The target was a clan AA aspartic protease from Thermoprotei, possibly one domain of it: MPVRLRIAIRSRLSGKELLVKALVNTGFTSDTPDIAVPVPLAEALGLWPIPREAISVSMETGGGVVEGYVVPQALVVRVVAEDRVSREVVANALINPHIGEVLISDYLAEELGIQILYPRRGIWRFADEQRERRSA

The starting binder was a 119-residue nanobody: EVQLQESGGGLVQAGGSLRLSCAASGRTSSLFSMGWFRQAPGKEREFVAEILLAVGITYYADSVKGRFTISRDNAKNTVYLQMNSLKPEDTAVYYCAAESTTSERFAYWGQGTQVTVSS

The predicted pose of the binder on its target:
């Protein structure tokens, strides 16, 4: 089972905040703190229809290239564990009409202080702890 | 507090379908997600499916993907598990579970409903 984290996402544009479970996807590499969101979540956060700040981008999939949107620095993200929360990180919202769940980039995961120990077994930890935690 | 009541279990032939329901009552405004777990005799309880109540995002165990569908009716505080193409290995007690916004794990559990798939 892959690593999913319970996270709080707050929109800097709308002020709306929601809890979701997000997949830490090791194939989602970036040089910035990025979080990919499906359209239903973007709508609930006030980012759909897309705001004027959005930038159209091409996204490569296994079936070809599709259109998506980036809203730079639109979301504040924190991990919510049973006994603590992570630091908050400002992230770019990648609105992807072709995903069904929230994905966080490896860059964002590192900024949140998360280490994936056993990705297939769903085991992770906070970087400042020894306690192993299971996928949400 | 929150109470969960399952219904819809029963006996069905392999290849058949069954729909489980779970109604939530009490302080339901605090609920973050609802889902289904199952436990076969002599086995550990395992995750089946989950839906986030606010946004409708769903999650499935690999063993049920493509066969089971979780859905919600927020007006009735109810979630459903549509189980298609049932196999004998799907035989288990199915538990409804709910996670609150103030809890980080499934804190509320129903009493369970038996699903039996005959070959």
């Amino acid at each position: 089972m892959p690593v999913r984290l319970r996270i709080a996402i707050r929109s800097r544009l709308s002020g709306k905040e929601l809890l979701v479970k997000a997949l830490v996807n090791t194939g989602f590499t970036s040089d910035t703190p990025d979080i990919a969101v499906p359209v239903p979540l973007a709508e609930a956060l006030g980012l759909w229809p897309i705001p004027r700040e959005a930038i159209s981008v091409s996204m490569e999939t296994g079936g070809g290239v599709v259109e998506g949107y980036v809203v730079p620095q639109a979301l504040v993200v924190r991990v919510v564990a049973e006994d603590r929360v992570s630091r908050e990180v400002v992230a770019n919202a990648l609105i992807n009409p072709h995903i069904g769940e929230v994905l966080i980039s490896d860059y964002l995961a590192e900024e949140l202080g998360i280490q994936i120990l056993y990705p297939r077994r769903g085991i992770w930890r906070f970087a400042d702890e020894q306690r192993e935690r299971r996928s949400a | 507090e929150v109470q969960l009541q399952e219904s819809g279990g029963g006996l069905v032939q392999a290849g058949g379908s069954l729909r489980l329901s779970c109604a939530a009552s009490g302080r339901t405004s605090s609920l973050f997600s609802m889902g289904w777990f199952r436990q076969a005799p002599g086995k550990e309880r395992e995750f089946v499916a989950e839906i986030l109540l606010a946004v409708g995002i769903t999650y499935y165990a690999d063993s049920v993907k493509g066969r089971f569908t979780i859905s919600r009716d927020n007006a009735k505080n109810t979630v459903y598990l549509q189980m298609n193409s049932l196999k004998p290995e799907d035989t288990a007690v199915y538990y409804c579970a709910a996670e609150s916004t103030t809890s980080e794990r499934f804190a509320y559990w129903g009493q369970g409903t038996q699903v039996t798939v005959s070959s």

Residues are numbered sequentially along each chain, not by an antibody scheme, and belong to the binder unless marked as the target's. All structures and binding outcomes were predicted by computer, not measured.

The site centered on target strands carrying basic R4, R6 and K21 and hydrophobic L18, L19 and V20, flanked by target loops bearing acidic E82 and E101. F32 in CDR1 lay against the strands, while E50 in CDR2 and E99 in CDR3 formed salt bridges to them. The starting design was the first reference.

## Mutant 1

F32D/L52V/R105T was predicted to bind far more weakly, and could not be placed reliably. F32 had packed against target R6, L19, V20 and K21, and L52 against target V20, whereas R105 only grazed target R134. Exchanging a broad aromatic ring for a small charged group was the likeliest cost.

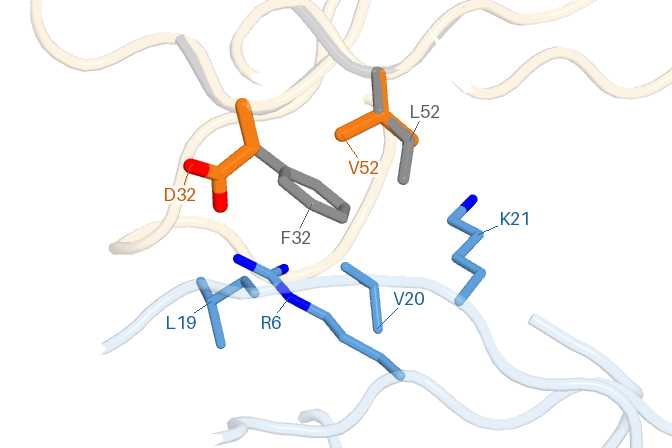
F32D and L52V are overlaid on the earlier pose near target R6, L19, V20 and K21, with old side chains gray, new ones orange and target residues blue. Here and below, any dashes link polar atoms that lie close in one sampled model; the discussion ignores those that don't recur across predictions.

## Mutant 2

A54E/E99R/E104T ranked far lower, with no dependable pose. A54 had hardly touched target L18, and E104 sat near the like charge of target E82. E99 had formed salt bridges with target R6 and K21, so an arginine there probably turned attraction into repulsion.

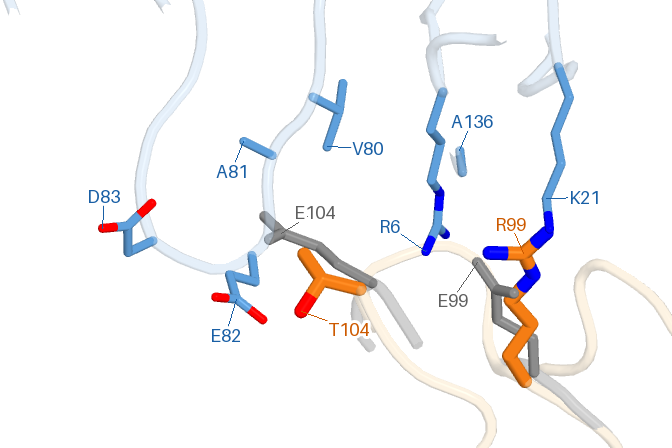
E104T and E99R are superimposed on the earlier pose beside target R6, K21 and E82.

## Mutant 3

E99L/T101S/E104D was much less likely to bind, by the model, and its placement was uncertain. Leucine could not replace the salt bridges of E99. Serine lacked the methyl group of T101, which had packed on target L19, and aspartate retained the negative charge at 104.

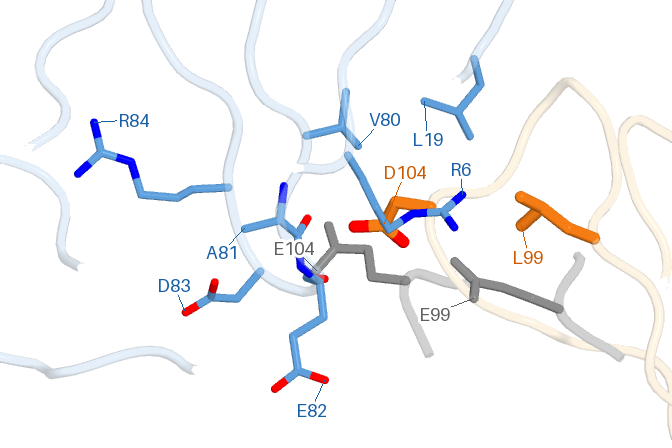
E104D and E99L are shown with target R6, L19 and E82.

## Mutant 4

A54D/T101K was predicted to bind more tightly and became the reference. K101 kept the backbone hydrogen bond to target R6 but not threonine's packing on target L19, and D54 made no consistent contact. V55 gained packing on target L18, while E50 lost packing on target K21 but kept its salt bridge. These shifts did not clearly explain the gain.

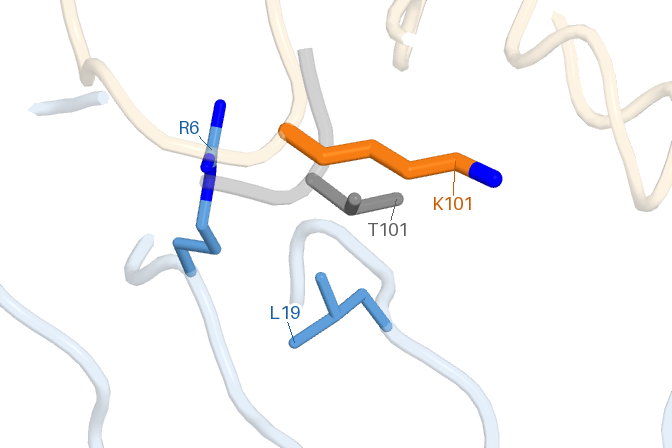
T101K is shown beside target R6 and L19.

## Mutant 5

I57R/K101D/S103Y was computed to be strongly unfavorable, and gave no reliable complex. I57 had packed against target E101, and K101 and S103 had made backbone hydrogen bonds to target R6. Although arginine might have paired with the target glutamate, any benefit was apparently outweighed, perhaps by added bulk or the charge reversal at binder position 101.

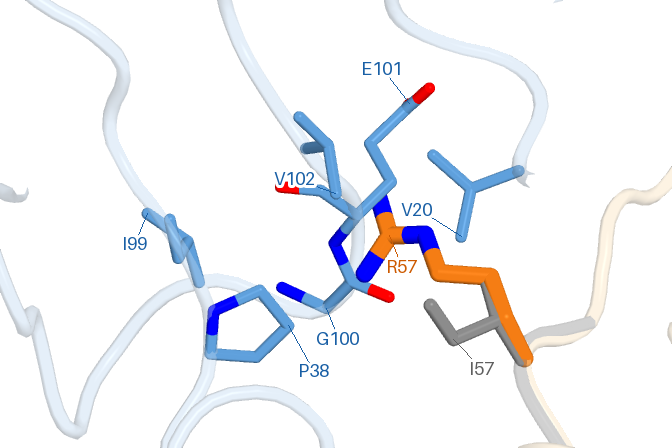
I57R is overlaid on the earlier pose near target P38, E101 and V102.

## Mutant 6

D54E/E99R/E104I ranked far below the reference, without a trustworthy pose. D54 had no stable contact to lose, and E104 had packed on target A81 and E82. As in mutant 2, arginine replaced the acid bridging target R6 and K21, which again pointed to E99 without isolating it.

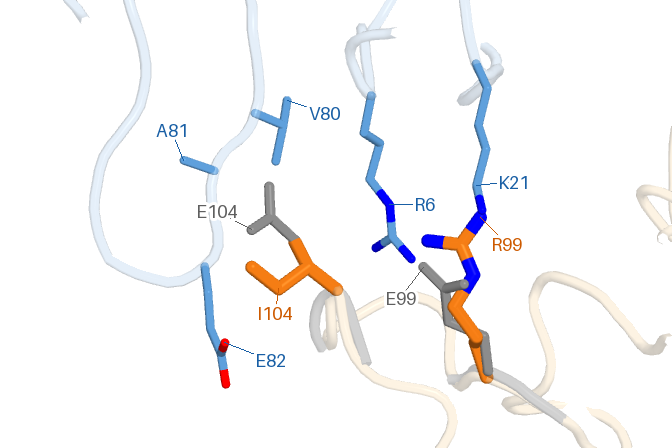
E104I and E99R are laid onto the earlier pose with target R6, K21, A81 and E82.

## Mutant 7

For V55E/Y59D/S100Q, predicted binding was far weaker and the pose unresolved. V55 had packed on target L18, and S100 had bonded to target R6 through the backbone. Y59 had packed on target R4 and E101 and hydrogen-bonded to the backbone of target K21. Two packing side chains thus became acids, probably a poor trade.

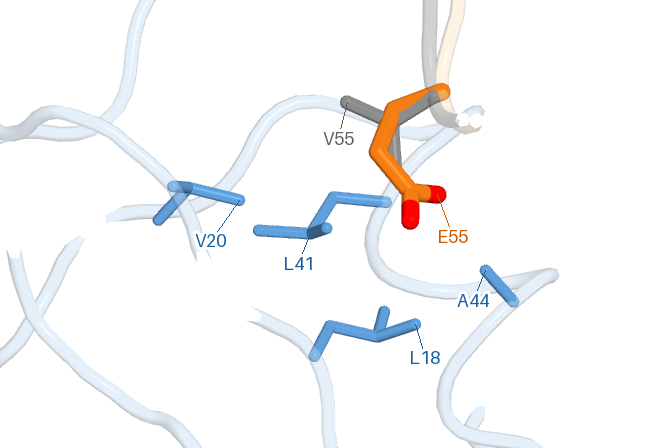
V55E is shown among target L18, V20, L41 and A44.

## Mutant 8

The model rated F32I/E50Y/T102N much less likely to bind and found no convincing placement. T102 had only brushed target R6. The larger losses were presumably the flat ring of F32, which branched isoleucine could not mimic, and the salt bridge from E50 to target K21.

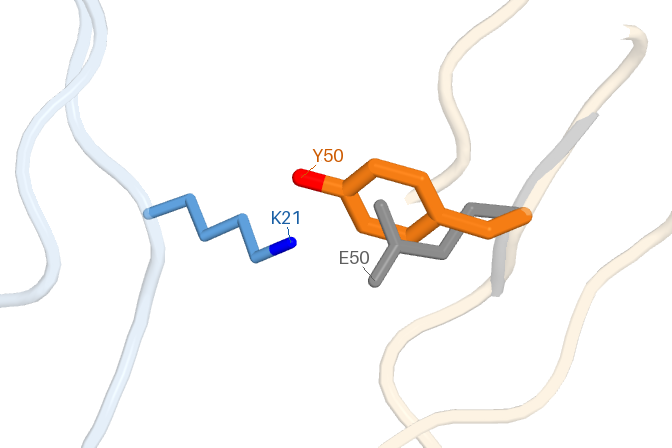
E50Y is superimposed on the earlier pose next to target K21.

## Mutant 9

Y59Q/S100E/S103W ranked lower. Q59 packed on and hydrogen-bonded to target R4, but lost tyrosine's contacts with target E101 and the backbone of target K21. E100 and W103 preserved the backbone bonds to target R6. New packing of W103 on target E82 and E50 on target K21 apparently did not compensate for the missing tyrosine.

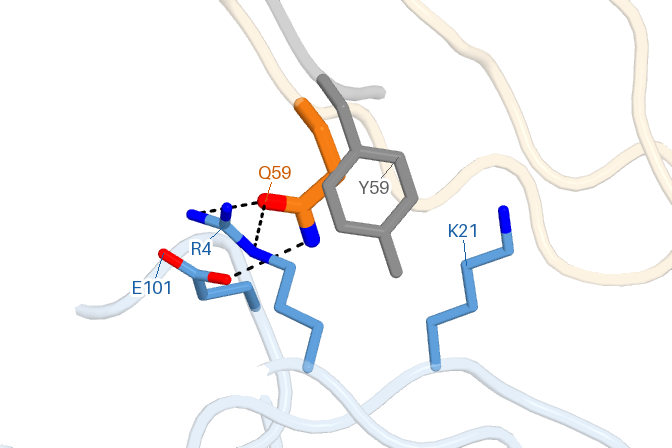
Y59Q is shown with target R4, K21 and E101.

## Mutant 10

L52E/E104T/R105E was computed to be favorable and was carried forward as the reference. E52 kept leucine's packing on target V20, and added packing on target K21 and a hydrogen bond to its backbone. T104 packed on target R6 and made a backbone hydrogen bond to target E82, relieving one like-charge pairing as E105 introduced another. K101 gained contact with target L19, and V55 left target L18. The new hydrogen bonds plausibly contributed.

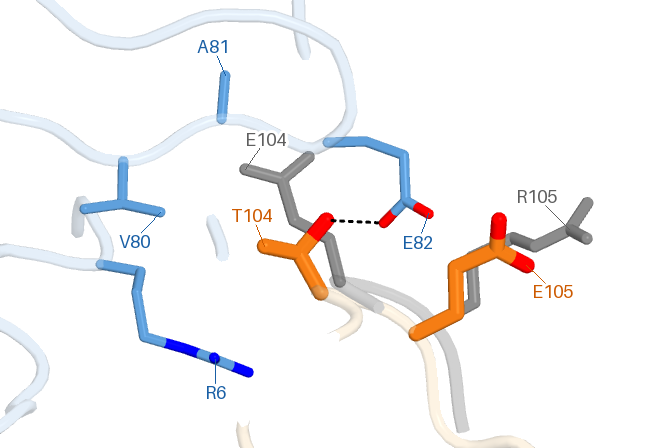
E104T and R105E are shown near target R6, A81 and E82.

## Mutant 11

D54A/S103K/T104E was predicted to bind more tightly and replaced the reference. K103 kept the backbone bond to target R6 but lost serine's hydrogen bond to target E82. E104 retained threonine's contacts and also packed on target E82, while E105 no longer lay close to that acid. A54 grazed target L18, and V55 gained packing on target P40. Lysine may have offset the local negative charge. The two reversions suggested that neither D54 nor T104 was essential.

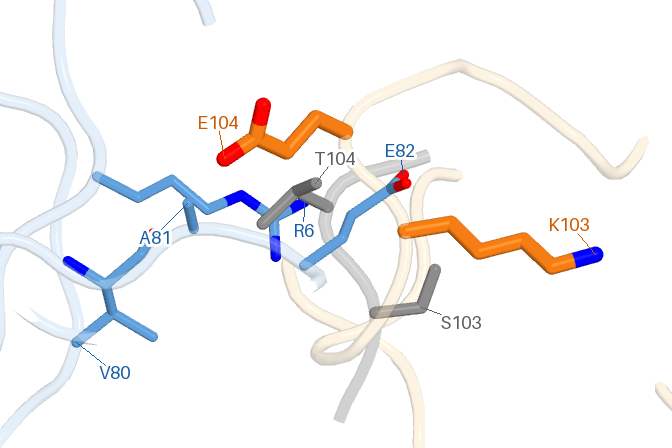
T104E and S103K are shown with target R6, A81 and E82.

## Mutant 12

V55I/Y59K/K101R ranked far lower. I55 touched target L41 but no longer target P40, while R101 reproduced lysine's contacts. K59 gave up tyrosine's packing and placed a positive charge near target R4, a likely source of repulsion. E52 also lost its packing and hydrogen bond with target K21.

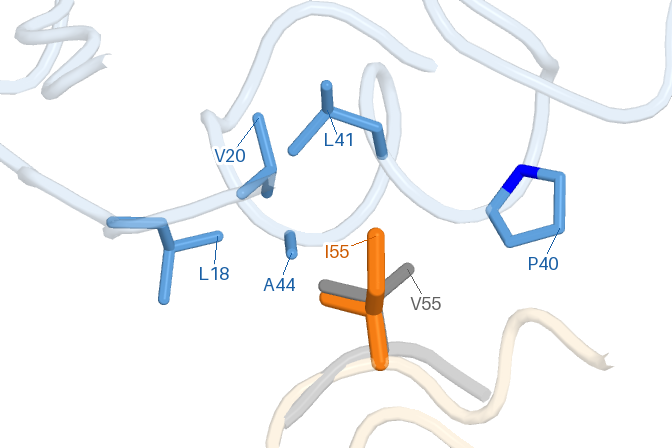
V55I is shown beside target P40, L41 and A44.

## Mutant 13

E50I/V55L was computed to be highly unfavorable, leaving the pose in doubt. Isoleucine removed the salt bridge from E50 to target K21, and leucine enlarged a side chain that had fitted against target P40 and L41. Either could have been responsible.

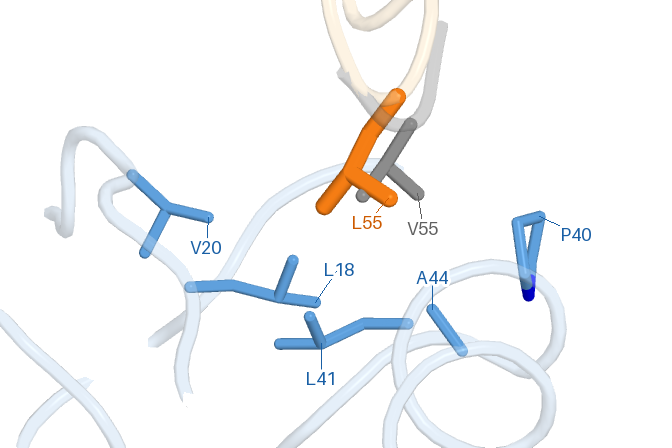
V55L is shown among target L18, P40, L41 and A44.

## Mutant 14

E50F/E52L/T102Y was far less likely to bind, by the model, which could not settle on a pose. Both CDR2 acids engaging target K21 became hydrophobic, probably leaving that lysine poorly partnered. Tyrosine added bulk where T102 had only skimmed target R6 and E82.

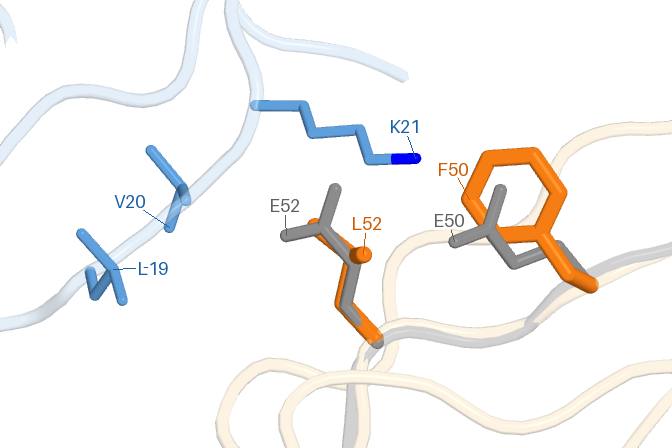
E52L and E50F are overlaid on the earlier pose near target L19, V20 and K21.

## Mutant 15

K101E/K103S/E104P was predicted to bind more weakly. Positions 101 and 103 kept their contacts. P104 still packed on target E82 but lost the packing on target R6 and the backbone bond to target E82, consistent with proline's lack of an amide hydrogen. E105 again approached target E82, now without either CDR3 lysine to balance the charge.

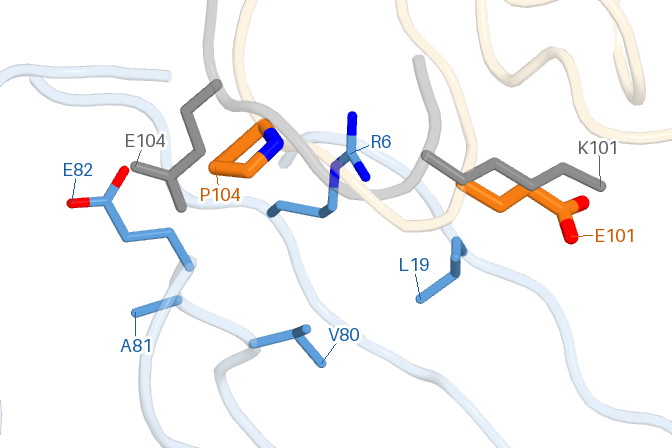
E104P and K101E are shown with target R6, L19 and E82.

## Mutant 16

E52Q/A54T/T102S ranked far lower. Q52 preserved the packing and hydrogen bond with target K21, and T54 and S102 remained marginal contacts. However, V55 lost its packing on target P40 and L41. That loss, or removal of a negative charge near target K21, may have mattered, but the local contacts did not explain so large a drop.

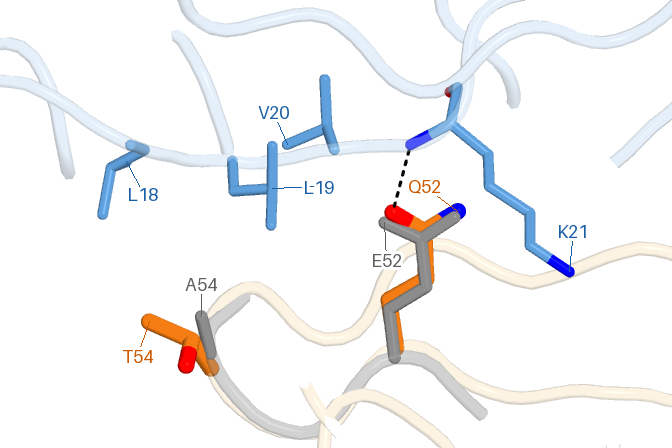
E52Q and A54T are shown beside target L18, V20 and K21.

## Mutant 17

Predicted binding of E52K/K103H was much weaker, with no credible pose. Lysine at 52 replaced an acid that had engaged target K21, probably introducing repulsion. Histidine could in principle have kept the backbone bond from position 103 to target R6, but would carry little charge.

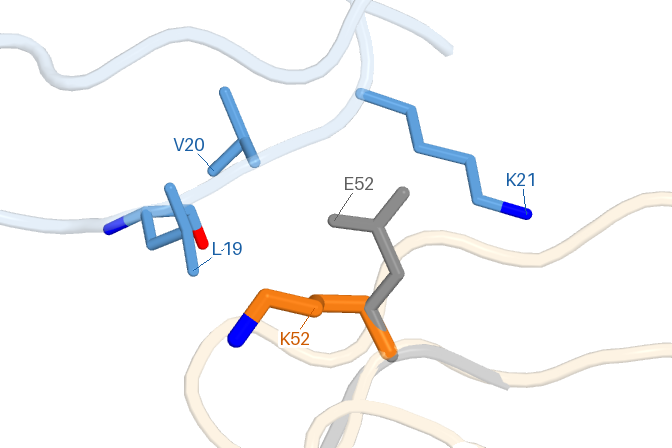
E52K is laid onto the earlier pose near target L19, V20 and K21.

## Final design and target preferences

Mutant 11 was the best design overall. It carried L52E/T101K/S103K/R105E relative to the start, ranked far higher, and had a confidently modelled interface.

Its sequence was: EVQLQESGGGLVQAGGSLRLSCAASGRTSSLFSMGWFRQAPGKEREFVAEIELAVGITYYADSVKGRFTISRDNAKNTVYLQMNSLKPEDTAVYYCAAESKTKEEFAYWGQGTQVTVSS

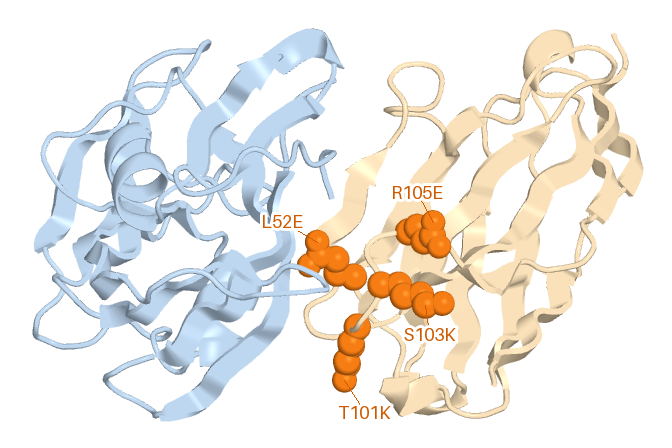
The final complex is shown with the target in pale blue, the binder in pale orange and side chains that differ from the start as orange spheres.

Because substitutions were always combined, preferences at single positions remained inferences. The predictions favored acidic partners for the target's basic strands: glutamates at 50, 52 and 99 around target K21, with E99 also bridging target R6. They favored aromatic packing by F32 across target R6 and L19 to K21, and by Y59 on target R4 and E101. Compact hydrophobic side chains completed this surface, with V55 on target P40 and L41 and I57 on target E101.

In CDR3, the favored arrangement held target R6 through backbone hydrogen bonds from positions 100, 101 and 103, with lysines at the latter two. Glutamate or threonine at 104 supplied a backbone bond to target E82. By these predictions, a design should avoid removing or reversing the acids around target K21, replacing either aromatic residue, placing a positive charge against target R4, enlarging V55 or putting proline at 104.